Reshaping a minibinder against an OB-fold protein

Our target is an OB-fold nucleic acid binding domain-containing protein from Alphaproteobacteria, possibly just one domain of it: MVTTPPTNAHEYTVSQLSRAVKSTVEDEFGHVRVRGEVGRLSRPASGHLYFDLKDDKSVLAAVAWKGVAARWRFQPEQGLEVIATGRLTTFAGQSRYQIIVEQVEPAGAGALMALLEERRRKLAAEGLFEAAHKQKLPFLPRVICFPCKKIIA

Our starting binder is this helical miniprotein: GSLSPEENARLIRMVMMAAEYFLSEAADDPEVTARFRQEVADLERAGMTGEQLDAALDRFQDEYERRRAA

Modelled complex:
Amino acid sequence: MVTTPPTNAHEYTVSQLSRAVKSTVEDEFGHVRVRGEVGRLSRPASGHLYFDLKDDKSVLAAVAWKGVAARWRFQPEQGLEVIATGRLTTFAGQSRYQIIVEQVEPAGAGALMALLEERRRKLAAEGLFEAAHKQKLPFLPRVICFPCKKIIA
Amino acid sequence: GSLSPEENARLIRMVMMAAEYFLSEAADDPEVTARFRQEVADLERAGMTGEQLDAALDRFQDEYERRRAA
């Protein structure tokens, strides 16, 4: 086997280069706000949310974990313009990058109307819960009934 | 199932990207990450759907979080 002389360029393995790119992306774009339109969106049974953010030239893959997405006051839907806040990371297996979304805000009139309607539904649900709670006061002592034996504080 | 082959392929790709991110975050637990990688390999052999892969990722995350809390 004949070895060639090293070049002036630094030599990486594929994995070393992929890790270096990942570190660079995460360092430079570890907290970003990205404005775009919600494209194709998937909501599998887990509750994780997978969607595209796009503009007229570009598409960015986005994911939100179930615990994060469940807390949002405004749920993204295809066609809405939004601002997503999160961090970029890379996927070395396919040489791709994506945003791990932590927050979503409305950025257009349609999205703002969706936010206002969601707040209205939440307030109505809270009123229904409070009414049901008052009507079931005798039930509460049974629910609180313990636990003297099984519950570890 | 209910997804076209193209829709299913897209979901698999999206979930794989998310899974590789979480695997890097969970690297401090090689036992759980090895189990998850084996489950993915088994799913690939059986002809997986994106929903099956997503369910596997969800179980892996829950297991990882439970082990960290213990």

The site lies mostly on the target's strands. It includes a patch around R40, S42 and D52, the aromatic residues Y50, W65 and F91, a loop bearing P44, S46 and H48, and a helical lysine, K66. The binder meets it with helices 1 and 3.

Every structure and binding outcome here comes from prediction, and none from measurement. We compare each variant with the reference, meaning the best design so far. Changes are always in the binder, and their contact partners are always in the target.

We begin with R10->Y in helix 1. The arginine forms a salt bridge with the target's D52 and hydrogen bonds with S42 and the R40 backbone, but also lies near R40's positive charge. Against the target, this variant is predicted to perform better than the starting design. Tyrosine rests on R40, L41, S42 and D52, hydrogen bonding to D52 and the backbone. It probably gains by covering the patch and keeping a donor while shedding the repulsion. We carry Y10 forward.

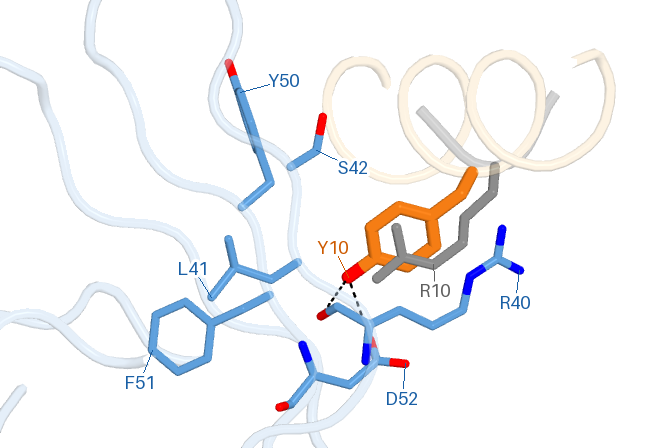
R10->Y beside the target's R40, S42 and D52, with the old side chain gray, the new one orange and target residues blue. In every panel, a dashed line is a polar contact in that particular model; only those that persist from model to model count as bonds in the text.

Next come E7->D, E20->K and S24->R, all in helix 1. E7 has no steady partner, E20 lies against the target's F91, and S24 grazes K22. Computationally, this binder compares very unfavorably with the reference. The pose shifts: D7 remains idle, K20 meets Q94, and R24 pairs with E26 but approaches K22. Added positive charge near that lysine may contribute, though we cannot separate the changes.

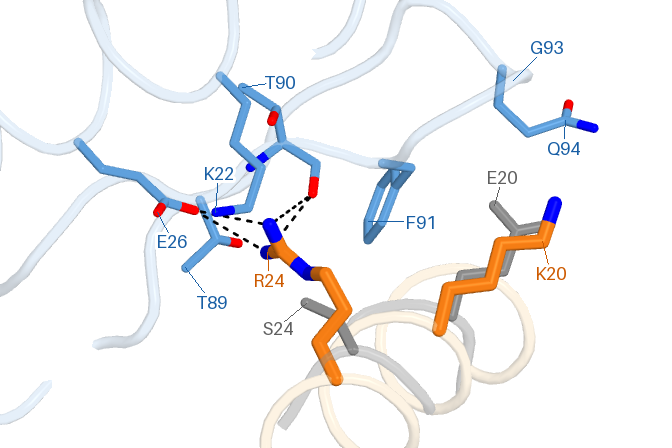
S24->R and E20->K with the target's K22, E26, F91 and Q94.

Now take V15->L, Y21->S and D58->K. In helix 1, V15 touches the target's Y50, while Y21 covers W65, T89 and I100 and hydrogen bonds to R87. In helix 3, D58 pairs with K66 and contacts S46 and H48. Should these changes be adopted, the target is expected to be held far more weakly. No reliable pose emerges, leaving no contacts to read. Facing K66 with another lysine is one plausible cause.

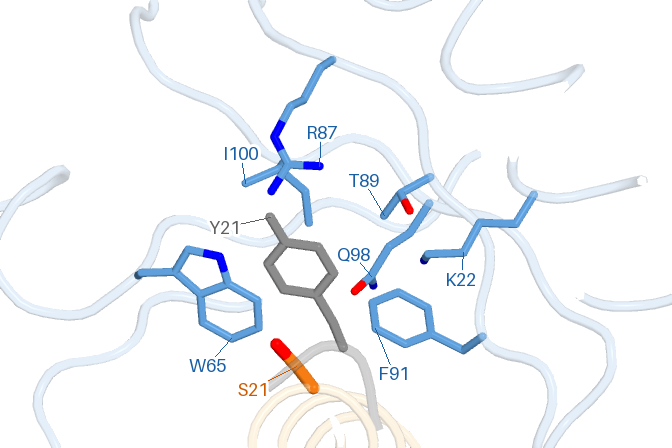
Y21->S with the target's W65, R87, T89 and I100.

Consider D54->P in helix 3, where the aspartate sits against the target's P44 and hydrogen bonds to S46 and Y50. In predicted binding, the reference has a large advantage. Proline keeps only the P44 contact, and the binder's D58 loses its bond to H48. The missing hydrogen bonds probably matter, and proline may also distort the helix.

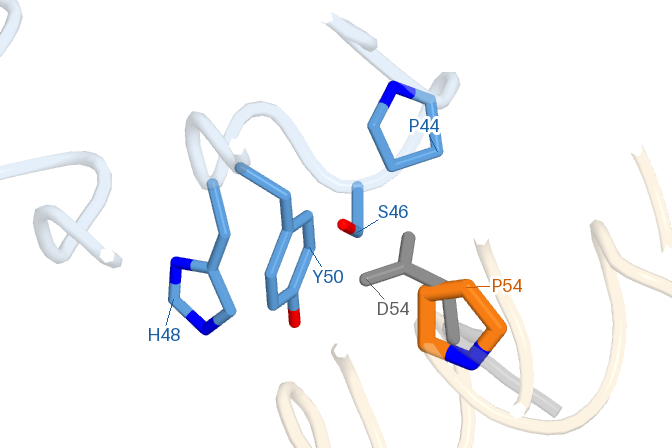
D54->P with the target's P44, S46 and Y50.

We pair Y10->H with M14->Q. Y10 spans the target's R40 to D52 patch, and M14, a turn along, nestles against Y50, F51 and A61. The variant is predicted to perform far worse than the reference. Histidine reaches only R40. Glutamine finds hydrogen bonds to S42 and the backbone but leaves F51 and A61, so new polar bonds seem poor payment for lost packing.

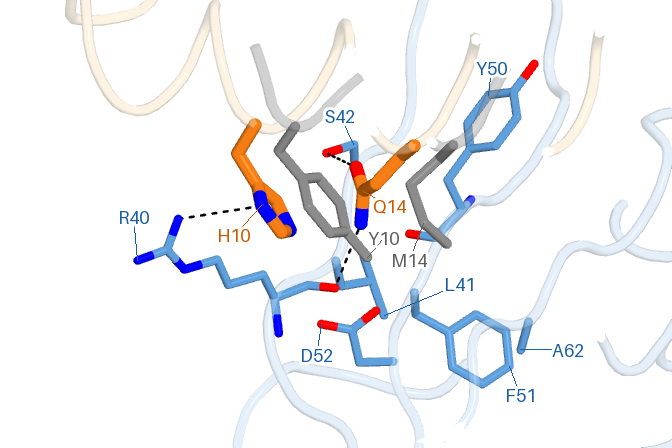
M14->Q and Y10->H with the target's R40, Y50, F51 and D52.

Next are V15->T and Y21->A. The valine rests on the target's Y50, and the tyrosine on W65, T89 and I100. Computationally, this binder compares favorably with the reference. Threonine keeps the Y50 contact and adds a hydrogen bond, while alanine only brushes the old partners. The binder's A18 gains contact with V63, and its E25 pairs with R87. Less bulk may let helix 1 settle, but either change could be responsible. Both go forward.

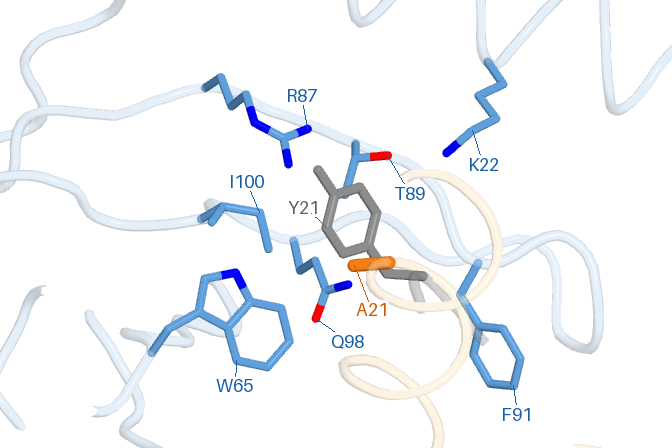
Y21->A with the target's W65, R87, T89 and I100.

Now Y10->E joins A18->F. Y10 hydrogen bonds to the target's D52, and A18 sits against V63 and W65. With these changes, we expect the target to be held much more weakly. Phenylalanine touches a broad area, including H48, Y50 and I100, while glutamate pairs with R96 but lies near D52's negative charge. That repulsion and the lost tyrosine packing may dominate, or the new ring may crowd the interface.

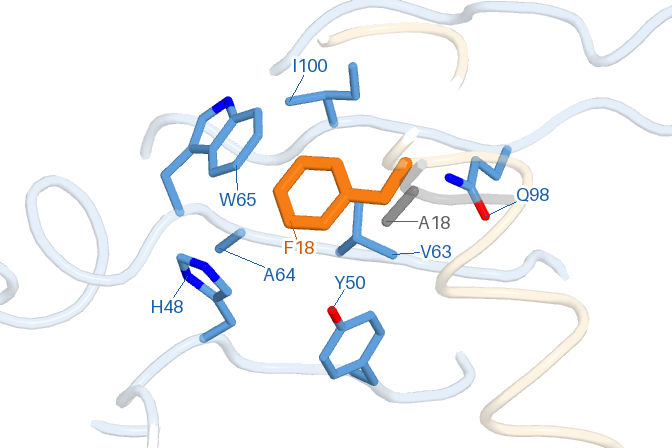
A18->F with the target's H48, Y50, V63 and W65.

Then we have L11->I and Q61->A. The binder's L11 contacts the target's P44 and Y50, and its Q61, in helix 3, lies on W65 and hydrogen bonds to H48. Predicted binding gives the advantage to the reference. Isoleucine merely skims S42, and alanine has no steady partner. Both positions seem to lose the reach they had.

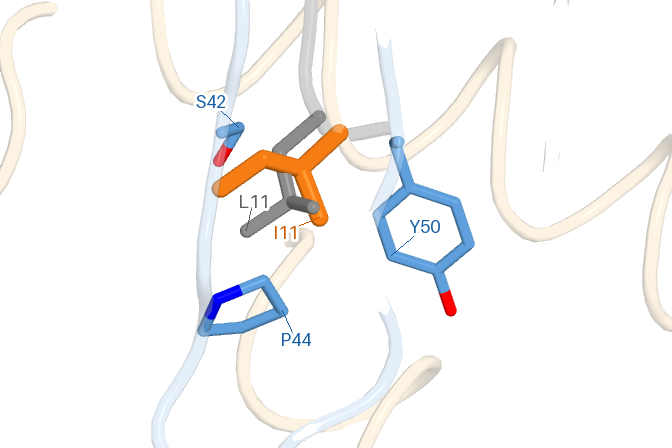
L11->I with the target's S42, P44 and Y50.

Take M17->Q, L57->Y and D62->L together. M17 lies among the target's A61, F91 and R96, with a backbone hydrogen bond to Q98. In helix 3, L57 touches W65 and D62 pairs with K66. This variant is modelled to perform far worse than the reference. Y57 adds contact with H48, but Q17 retains only F91 and L62 hardly meets K66. Losing both the methionine packing and a salt bridge could explain it.

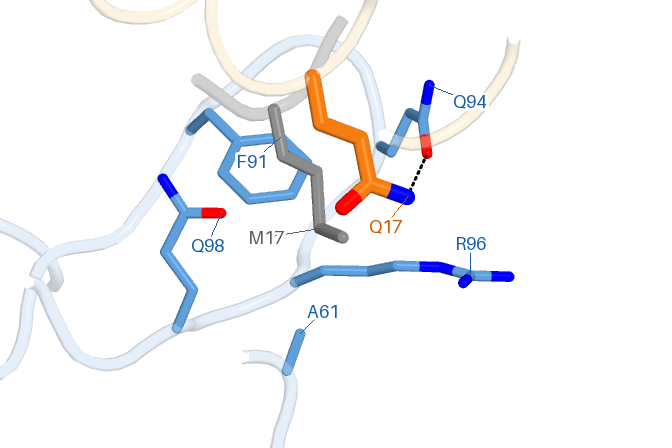
M17->Q with the target's A61, F91, R96 and Q98.

D54->E and D58->E lengthen the acids of helix 3 that hydrogen bond to the target's S46 and Y50 and pair with K66, respectively. Computationally, this binder compares unfavorably with the reference. Those polar links survive, but the binder's M14 loses F51 and its T15 stops packing against Y50. Perhaps the extra length nudges helix 1 out of place.

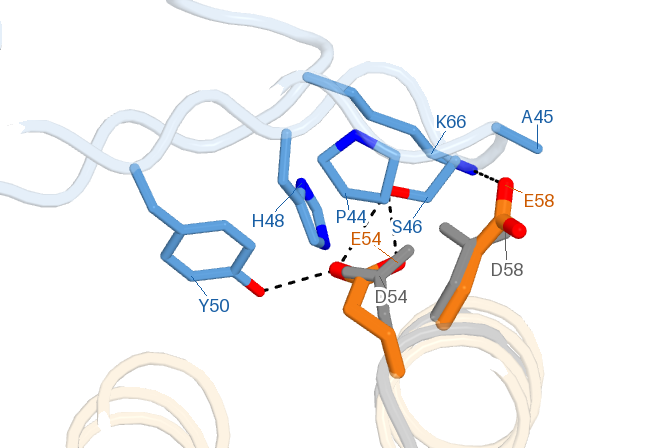
D54->E and D58->E with the target's S46, Y50 and K66.

In helix 1 we try T15->Y, A18->Y and E20->V. These positions touch, in order, the target's Y50, its V63 and W65, and its F91. Should we adopt them, the predicted hold on the target is far weaker. The model finds no dependable pose. Large rings replacing small interface residues suggest crowding, but that remains a guess.

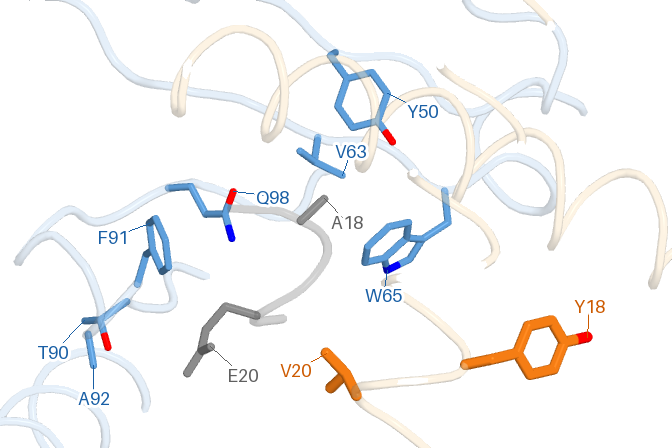
A18->Y and E20->V, laid onto the earlier design's pose, with the target's V63, W65 and F91.

Next come R13->Y, M14->E and S24->A. R13 lies near the target's like-charged R40, M14 contacts Y50, F51 and A61, and S24 grazes K22. On computed binding, the reference leads by a wide margin. Y13 hydrogen bonds to R96, and A24 still only grazes K22. E14 loses F51 and A61 and sits near D52, so an acid in this hydrophobic spot is a likely culprit.

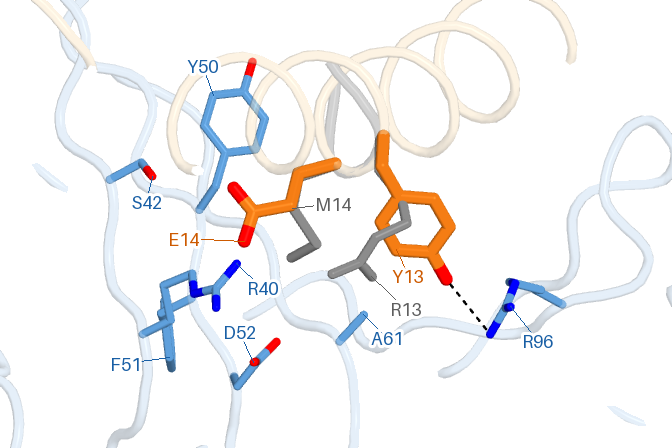
M14->E and R13->Y with the target's Y50, F51, D52 and R96.

Now consider Y10->F, E20->A and F22->Y. Y10 hydrogen bonds to the target's D52 and the R40 backbone, E20 touches F91, and F22 just brushes W65. The variant is predicted to perform far worse than the reference, and it has no trustworthy pose. Phenylalanine lacks the hydroxyl that bonds to D52, which may matter, although the other changes cloud the picture.

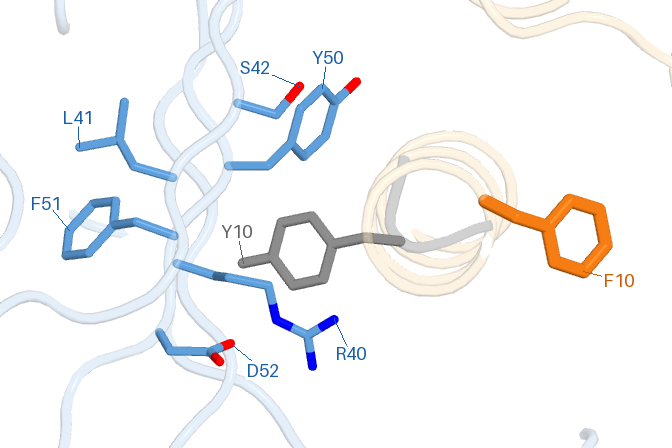
Y10->F, laid onto the earlier design's pose, with the target's R40, S42 and D52.

E51->Y alters a helix 3 residue with no steady partner. Computationally, this binder and the reference bind comparably. The tyrosine reaches the target's P44, but this contact at the rim apparently adds little. We keep the reference.

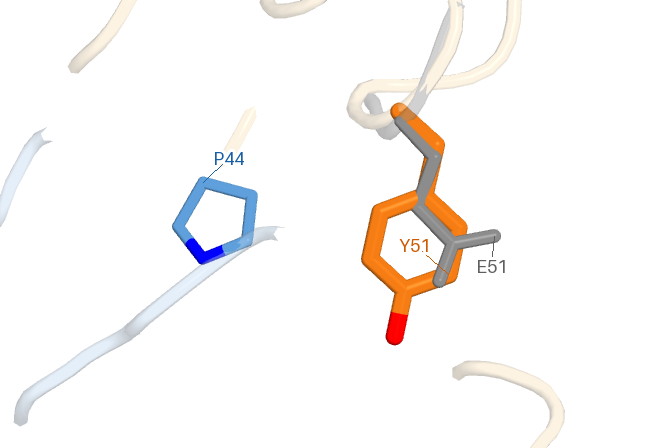
E51->Y with the target's P44.

We now combine Y10->W, E20->D and E51->Y. Y10 covers the target's R40, S42 and D52, E20 touches F91, and E51 is unengaged. With these changes, the target is expected to be held more tightly. Tryptophan keeps a hydrogen bond to D52 and extends to L41, Y50 and F51. D20 stays on F91, and Y51 meets P44. Since E51->Y alone is a tie, the broader ring is an attractive explanation, but we cannot separate it from D20 or a joint effect. All three enter the reference.

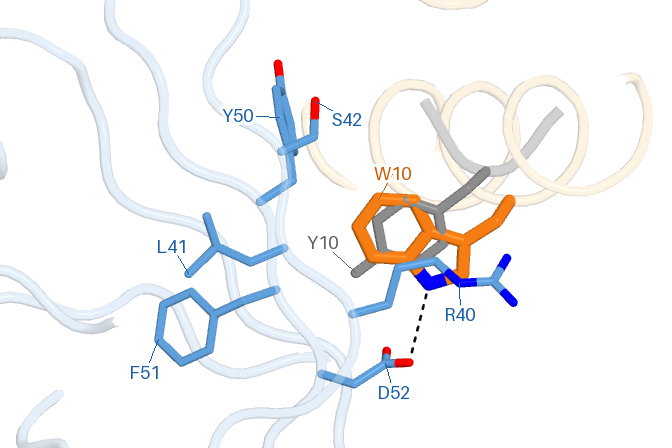
Y10->W with the target's R40, L41, Y50, F51 and D52.

Next we pair T15->V with D62->M. T15 rests on the target's Y50, and D62 forms a salt bridge with K66. Predicted binding is about a tie with the reference. Valine keeps the Y50 contact, while methionine scarcely reaches K66. That salt bridge seems dispensable here, unless the changes offset each other. The reference stands.

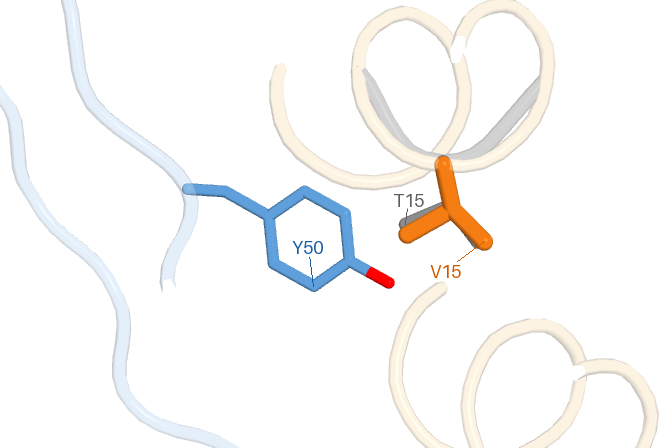
T15->V with the target's Y50.

W10->N replaces the ring that spreads over the target's R40 to S42 and Y50 to D52. This variant is predicted to perform far worse than the reference. Asparagine contacts only R40, with a hydrogen bond, and the binder's E6 loses its salt bridge to that arginine. The small amide probably leaves too much of the patch uncovered.

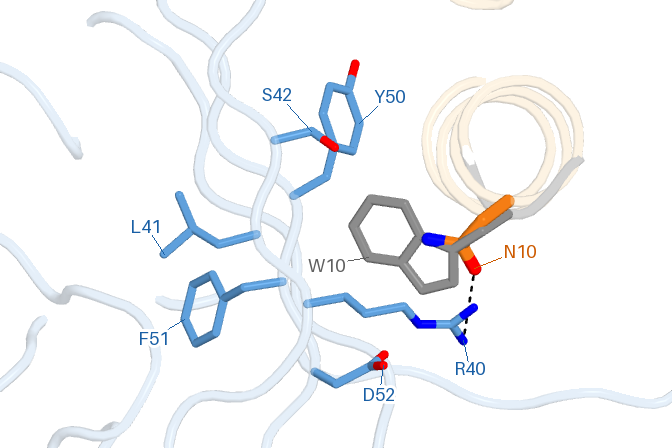
W10->N with the target's R40, Y50, F51 and D52.

W10->D puts an acid in place of that same ring, beside the target's R40 and D52. Computationally, this binder compares very unfavorably with the reference. Aspartate forms a salt bridge with R40 but loses the rest of the patch, and the binder's M14 leaves A61. Matching the charge appears to be no substitute for filling the site.

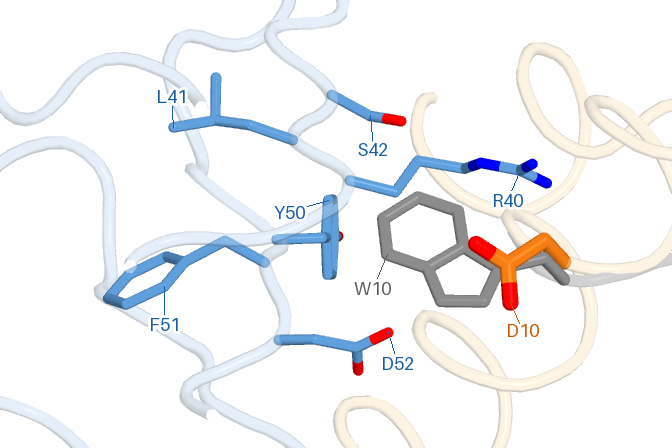
W10->D with the target's R40, Y50, F51 and D52.

We turn to M16->R and M17->Y. M16 touches the target's F91, while M17 contacts A61, F91, R96 and Q98, with a backbone hydrogen bond to Q98. Should these be adopted, we expect the target to be held more weakly. Both new residues keep the packing partners, but the Q98 bond disappears. A rigid ring may fit less well than flexible methionine, though the contacts explain little more.

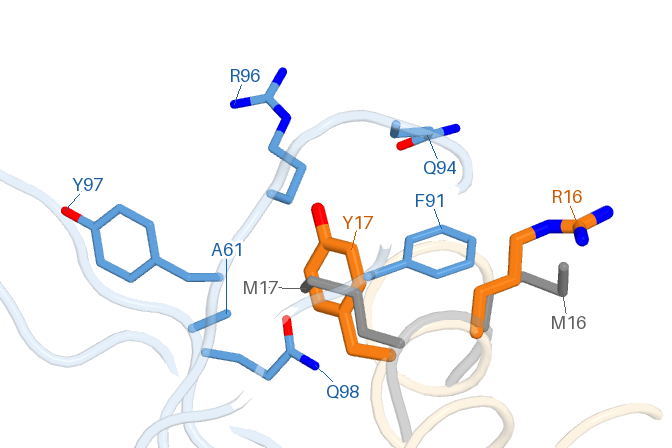
M17->Y and M16->R with the target's A61, F91, R96 and Q98.

The best design therefore carries R10->W, V15->T, E20->D, Y21->A and E51->Y. It is predicted to bind far better than the start, with a confidently modelled interface: GSLSPEENAWLIRMTMMAADAFLSEAADDPEVTARFRQEVADLERAGMTGYQLDAALDRFQDEYERRRAA

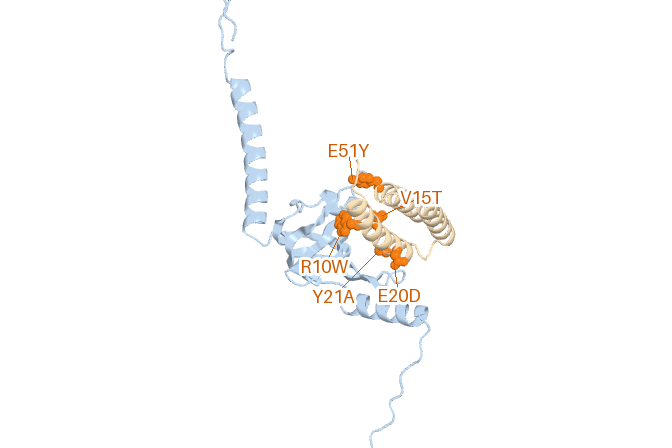
The final complex, with the target pale blue, the binder pale orange and side chains that differ from the start as orange spheres.

So what does this target want? The predictions favor a large aromatic with a hydrogen bond donor at binder position 10, covering the patch around the target's R40 and bonding to D52. Tyrosine serves, and the best design has tryptophan, while small polar residues fare badly. Along helix 1, they favor L11 by the target's Y50, M14 against Y50, F51 and A61, and M17 between A61, F91 and R96. They also favor small side chains: threonine or valine at 15, and alanine at 18 and 21, facing the target's W65. Most of these preferences rest on combined changes and are less certain.

In helix 3, the predictions favor short acids, with D54 bonding to the target's S46 and Y50 and D58 pairing with K66, and the binder's Q61 reaching H48 and W65. Positions 51 and 62 appear more forgiving. They argue against proline at 54 and, more tentatively, against polar replacements for M14 and M17, bulky rings at 15 and 18, and like charges facing the target's D52 or K66. Across these models, an added salt bridge or hydrogen bond does not make up for losing the central packing.